Mutating a minibinder against a pigeon glutaredoxin-like protein

The target is the glutaredoxin-like protein of Columba livia.

Target sequence: MVLCFLSRTLQLGRYSCSPLGRHLCSTSTNKPVLTLFTKKPCPLCDEAMEVLEPYKKRFVLQEVDITLPENSAWYDKYKYDIPVFHLNGKFLMKHQVDIQKFEDQLMKLELQDDGNQ

Starting binder: SNRLRAEMARIVDEMERELKEFTRQAAGKDPAIAEEGLRVAIMLYNRAQQLLDEARADPDASEEELEDMLRYSFNAHSQLRSYRAMVLRILQ

Modelled complex:
Amino acid sequence: MVLCFLSRTLQLGRYSCSPLGRHLCSTSTNKPVLTLFTKKPCPLCDEAMEVLEPYKKRFVLQEVDITLPENSAWYDKYKYDIPVFHLNGKFLMKHQVDIQKFEDQLMKLELQDDGNQ
Amino acid sequence: SNRLRAEMARIVDEMERELKEFTRQAAGKDPAIAEEGLRVAIMLYNRAQQLLDEARADPDASEEELEDMLRYSFNAHSQLRSYRAMVLRILQ
């Protein structure tokens, strides 16, 4: 099953569906990207993600393990502050989920997507 | 090692002192004071968790040292949860 690899390279920042494969349709969304800076184990990160569970369909989660060698700058910056969240690459919140701030920012981004209809 | 355990004990003691003071000041219901206390508690908890992770990775750590550090970790987490619950009650 190699069709997934070829179609993955054709999606540059937008979603698309290929008639040749099922796995191609799930990678392109207008959903914001929520980045969680974390480590293994991180009990506070687990607690934070439980709070965010009701919102899971409204964002794409990306985890950054700050202990990996390629992430040493993030480790130095965030090692005592995890969990830390960025939304679309911009710092959002740290230590715990601020659900009001998260929901406000999520709604702003969603309204921006709908503003041209 | 004995160094990691001793440092973790100091963090748990510091956390107790800091959170007692923030609890006393939170009686004034200033949200900024309550938020600062939560920030301090989380930073201290994360320092404690880092020490536990280091001890778990240390092949020379004794079972007794790891048990002590697990108790310290439970204590730190309990202190954080109790403080967070108090803040929520005061500020709602």

Every structure and binding outcome here comes from computation, and none from measurement.

Trial 1. R84Q changes Arg84, on the binder's third helix, which forms a salt bridge with the target's Glu47. The predicted effect is an impairment, and the starting design remains the incumbent. The variant has no reliable modelled position on the target. Glutamine is shorter and uncharged, so the lost pairing with the glutamate is the likely cause.

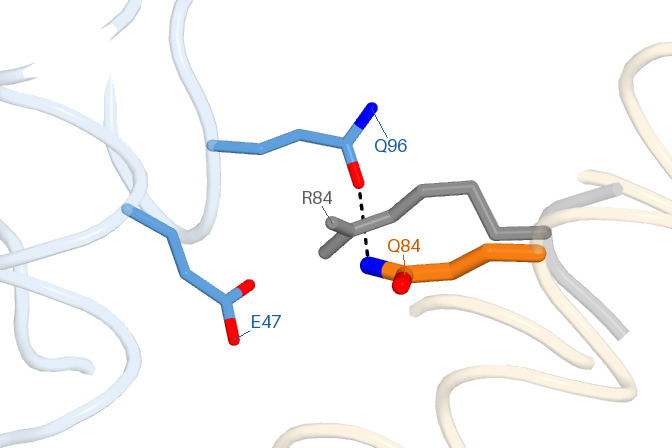
R84Q near the target's Glu47 and Gln96, with the old side chain in gray, the new one in orange and target residues in blue. In every panel, a dashed line is a polar contact in that particular model; the discussion ignores those that don't recur across predictions.

Trial 2. M43N+Q50E alters the binder's second helix, where Met43 grazes the target's Tyr80 and Asp81, and Gln50 hydrogen-bonds to the target's Tyr75. Grafting the pair onto the incumbent loosens its predicted grip. Asn43 only brushes Tyr80, while Glu50 keeps the hydrogen bond and lies against both tyrosines. These contacts do not explain the decline, and neither mutation can be blamed separately.

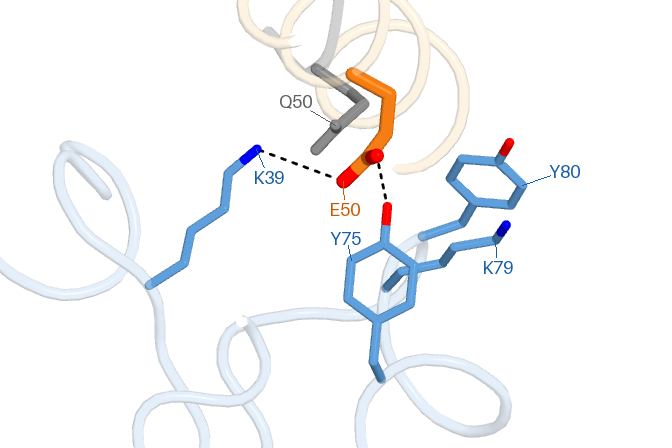
Q50E with the target's Lys39, Tyr75, Lys79 and Tyr80.

Trial 3. L80S replaces the binder's Leu80, a third-helix residue that rests against the target's Leu44. After the mutation, predicted affinity is much lower, and no dependable binding arrangement emerges. Two leucines in contact shield each other from water, and a small, polar serine probably leaves that hydrophobic patch uncovered.

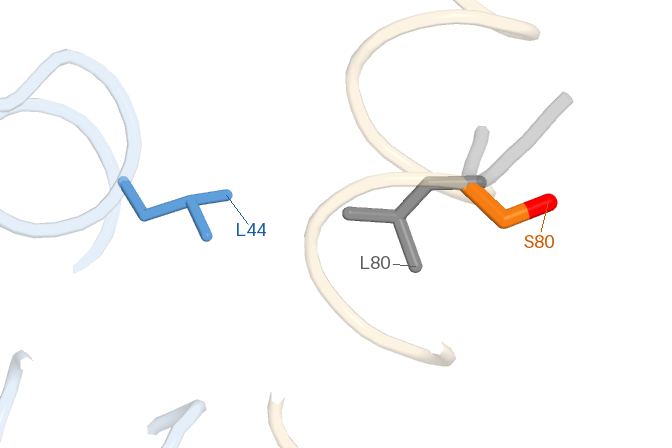
L80S beside the target's Leu44.

Trial 4. Q49W puts tryptophan on the binder's second helix in place of Gln49, which makes only glancing contact with the target's Pro43. The model suggests that this leaves affinity far lower than before. The variant's placement is uncertain. A light contact does not guarantee spare room, and the large, rigid indole may not fit here.

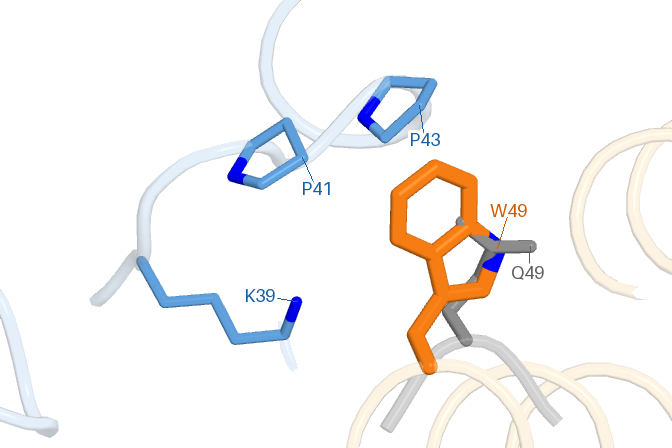
Q49W with the target's Lys39, Pro41 and Pro43.

Trial 5. N46S shortens the binder's Asn46, on the second helix, which hydrogen-bonds to the backbone of the target's loop residues Tyr80 and Ile82 and also leans on Tyr80. The variant is predicted to associate much less readily than the incumbent. It finds no convincing docking position. An asparagine amide can both donate and accept hydrogen bonds, and serine's hydroxyl probably cannot span the same backbone groups.

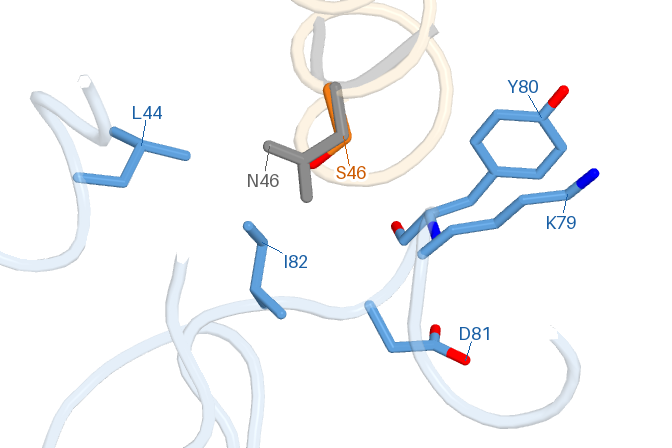
N46S, overlaid on the earlier design's pose, with the target's Tyr80, Asp81 and Ile82.

Trial 6. M43Y+R84H changes the binder's Met43, at the fringe of the target's Tyr80 and Asp81, and Arg84, the salt-bridge partner of the target's Glu47. The pair is a probable large impairment in the model, which cannot place the variant with confidence. Histidine is shorter than arginine and mostly neutral, so the result fits trial 1, although the tyrosine's bulk could also contribute.

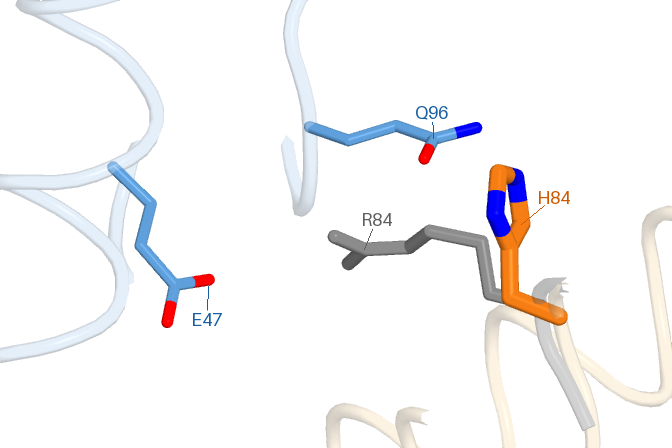
R84H, overlaid on the earlier design's pose, with the target's Glu47 and Gln96.

Trial 7. F74R replaces Phe74, on the binder's third helix, which has no persistent contact with the target. Adding it to the incumbent improves the predicted grip, and the variant becomes the new incumbent. Arg74 makes no lasting contact either, so the interface does not account for the gain. Trading an aromatic ring for a charged side chain may act indirectly, through the binder's own structure or overall charge.

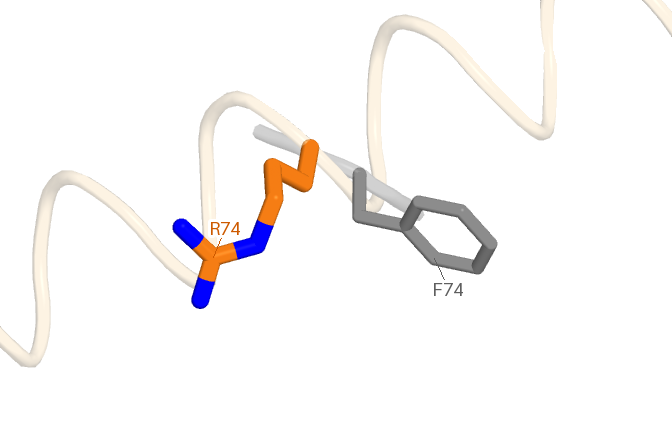
F74R, with no target residue close enough to be drawn.

Trial 8. Q49L+Q50R changes neighbours on the binder's second helix. In the incumbent, Gln49 skims the target's Lys39, while Gln50 hydrogen-bonds to the target's Tyr75 and lies against Tyr80. With both mutations, predicted affinity is much lower, and the complex is poorly defined. Arginine would bring positive charge near the target's Lys39 and Lys79, and leucine removes a polar amide, but their effects cannot be separated.

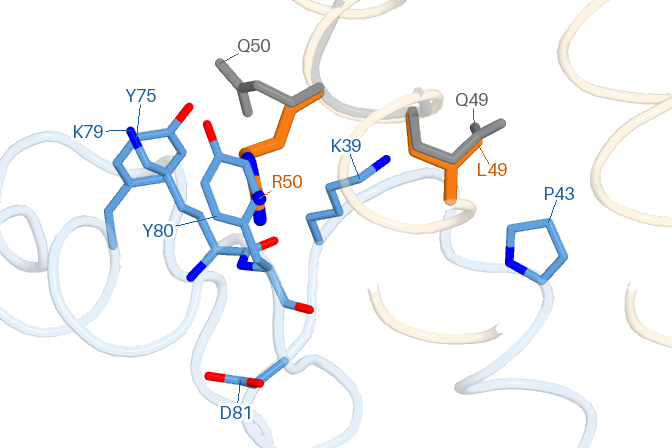
Q49L+Q50R, overlaid on the earlier design's pose, with the target's Lys39, Pro43, Tyr75, Lys79 and Tyr80.

Trial 9. M43D acts on the binder's Met43, which lightly touches the target's Tyr80, Asp81 and His95. The model puts affinity far below that of the incumbent. Asp43 retains just a faint contact with Tyr80. Its carboxylate may be repelled by Asp81, and aspartate also supports a helix less well than methionine. Both earlier replacements here accompanied declines, but this trial isolates the position.

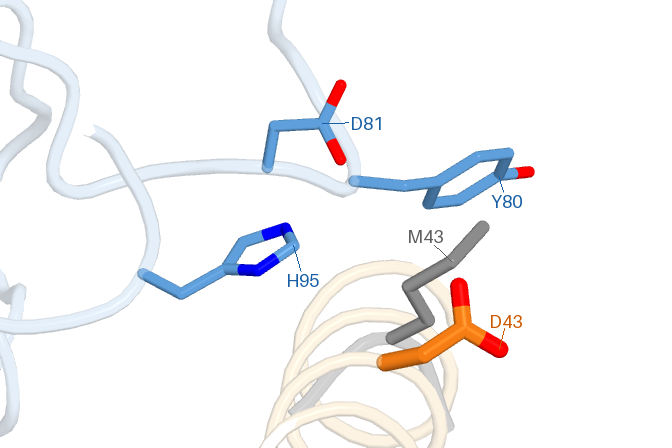
M43D with the target's Tyr80, Asp81 and His95.

Trial 10. N46D swaps an amide for a carboxylate at the binder's Asn46, which is hydrogen-bonded to the target's backbone at Tyr80 and Ile82. This variant is expected to associate far less readily than the incumbent, and its position on the target is unresolved. Aspartate has nearly the same shape but cannot donate a hydrogen bond, and it brings negative charge near the target's Asp81. Size alone is apparently not enough.

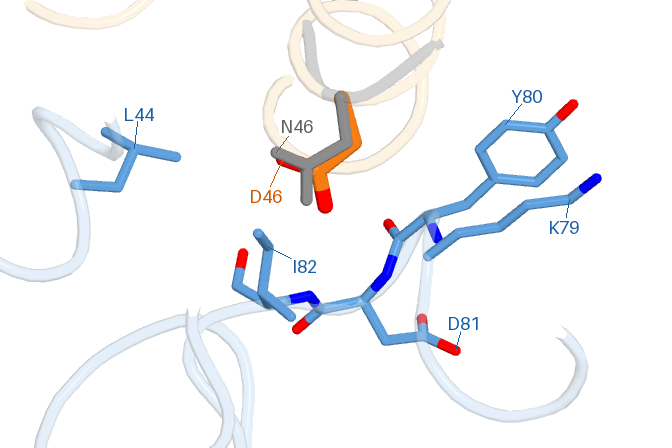
N46D, overlaid on the earlier design's pose, with the target's Tyr80, Asp81 and Ile82.

Trial 11. A26V+N75S changes Ala26 on the binder's first helix and Asn75 on its third, neither of which touches the target consistently. The prediction is an improvement, and both mutations join F74R in the incumbent. Val26 and Ser75 also lack steady target contacts, leaving the gain unexplained at the interface. A subtle adjustment of the binder's helices is possible, and neither mutation can take the credit alone.

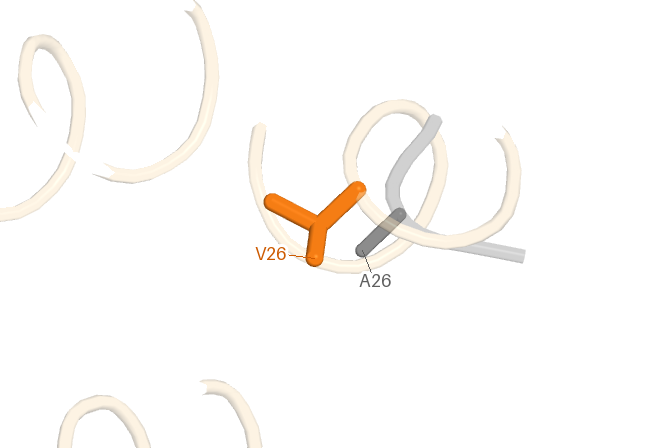
A26V, with no target residue near enough to appear.

Trial 12. L80F enlarges the binder's Leu80, which sits against the target's Leu44. Introducing it greatly loosens the incumbent's predicted grip. Phe80 still meets Leu44, so the loss is not simply a missing contact. Taken with the serine result, this suggests that the site needs leucine's size and shape as well as its hydrophobicity, and that a flat ring fits poorly.

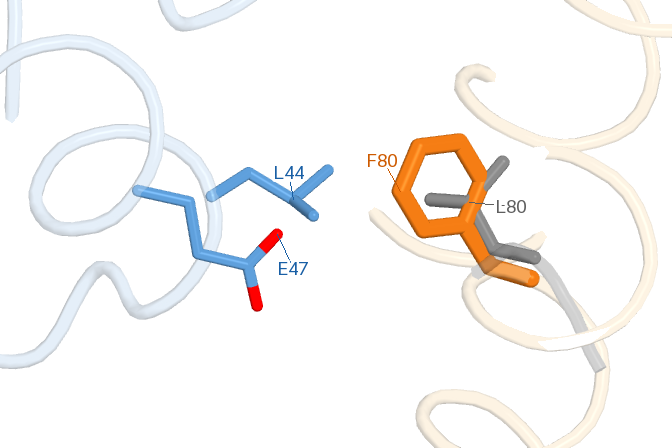
L80F with the target's Leu44 and Glu47.

Trial 13. R81Q replaces the binder's Arg81, on the third helix, which in the incumbent forms a salt bridge with the target's Glu47. After this mutation, computed affinity is lower. Gln81 still reaches Glu47, now through a hydrogen bond. A neutral donor seems to be an incomplete substitute for a positive charge beside this glutamate.

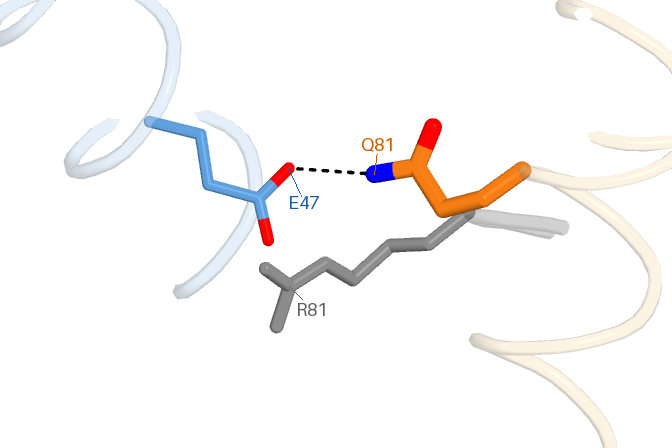
R81Q beside the target's Glu47.

Trial 14. R84Q returns, this time in an incumbent whose Arg84 pairs with the target's Glu47 and also hydrogen-bonds to and rests against the target's Gln96. The model suggests that it leaves affinity much lower than before. Gln84 only grazes those residues, and the binder's Leu38 loses its own contact with Gln96. The long, charged arginine probably steadies this part of the interface beyond its salt bridge.

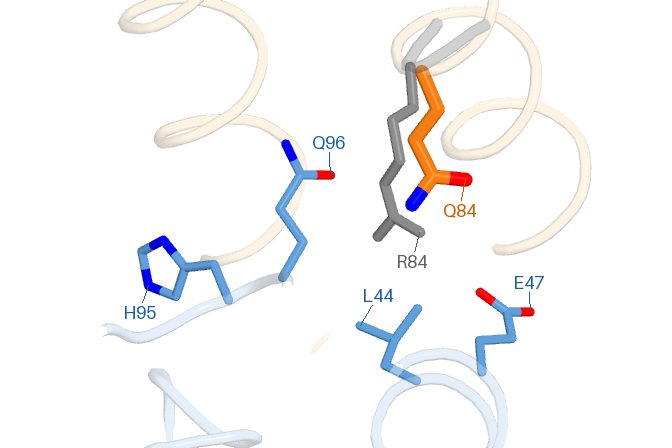
R84Q with the target's Leu44, Glu47, His95 and Gln96.

Trial 15. N46V puts valine at the binder's Asn46, whose amide bonds to the backbone of the target's Tyr80 and Ile82. The variant is predicted to associate much less readily than the incumbent, and no trustworthy complex results. Valine's side chain cannot form hydrogen bonds. With serine and aspartate also faring badly, the likely requirement is an amide with asparagine's reach.

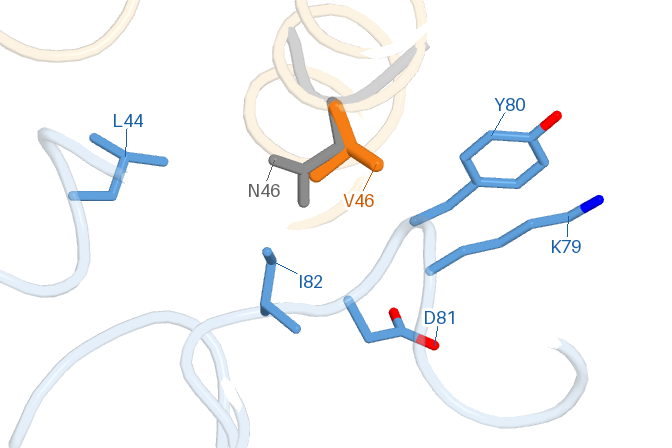
N46V, overlaid on the earlier design's pose, with the target's Tyr80, Asp81 and Ile82.

Trial 16. Q50L replaces the binder's Gln50, which hydrogen-bonds to the target's Tyr75. The computed result is a large improvement, and the mutation is carried into the incumbent. Leu50 gives up the hydrogen bond and nestles against the target's Lys39, Lys79 and Tyr80. Lysines have long hydrocarbon stems, which together with the tyrosine ring probably offer a nonpolar surface. That reading is compatible with the declines seen for glutamate and arginine here, although each came with a second mutation.

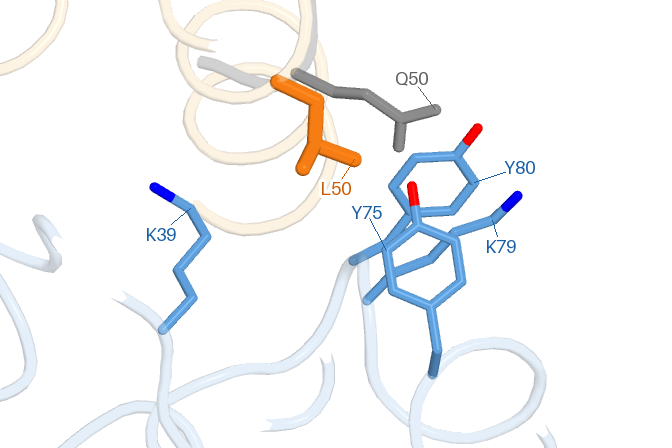
Q50L with the target's Lys39, Tyr75, Lys79 and Tyr80.

Trial 17. D53Y changes the binder's Asp53, on the second helix, which forms a salt bridge with the target's Lys39. Grafting it onto the incumbent sharply weakens the predicted grip. Tyr53 instead lies against the target's Thr67 and hydrogen-bonds to it. These new contacts apparently do not make up for the lost charge pair.

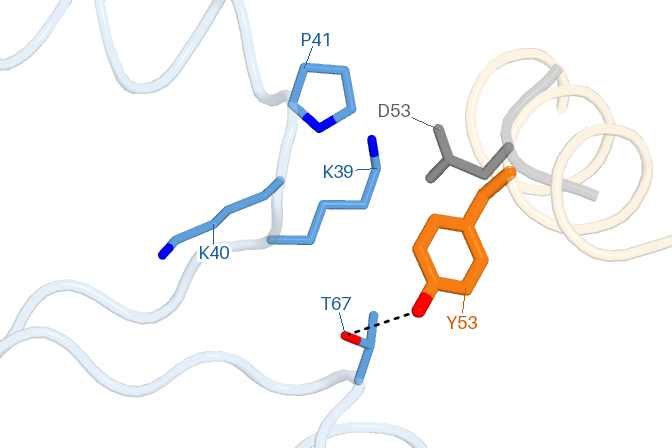
D53Y with the target's Lys39, Lys40, Pro41 and Thr67.

The best design is the incumbent from trial 16, which carries A26V+F74R+N75S+Q50L. It is predicted to bind far better than the starting design, and its interface is modelled with confidence.

Final binder: SNRLRAEMARIVDEMERELKEFTRQVAGKDPAIAEEGLRVAIMLYNRAQLLLDEARADPDASEEELEDMLRYSRSAHSQLRSYRAMVLRILQ

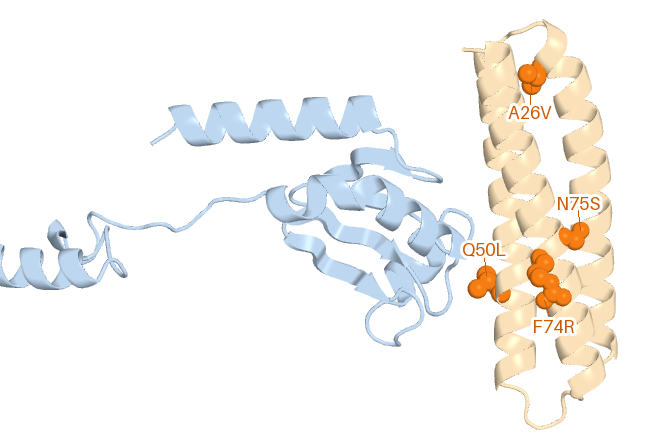
The whole final complex, with the target in pale blue, the binder in pale orange and the side chains that differ from the start as orange spheres.

Against this target, the predictions favor a binder whose second helix engages the loop around the target's Tyr80. They call for asparagine at binder position 46 to bond with the backbone of Tyr80 and Ile82, leucine at 50 to cover Tyr80 and the neighbouring lysines, and aspartate at 53 to pair with the target's Lys39. They also favor keeping the binder's Met43, which rests on Tyr80 in the final model, and its Gln49.

On the third helix, the predictions favor leucine at binder position 80 against the target's Leu44, and arginines at 81 and 84 facing the target's Glu47, with Arg84 also reaching Gln96 and the backbone of His95. The binder's Leu38, Arg39, Ile42, Tyr45, Arg47 and His77 complete the modelled interface but are untested. Val26, Arg74 and Ser75 are worth retaining in the binder, though their benefit is unexplained.

The predictions argue against neutralizing the salt bridges, swapping the amide at binder position 46 for a hydroxyl, acid or hydrocarbon, placing aspartate at 43 or tryptophan at 49, and using either a small polar residue or an aromatic ring at 80.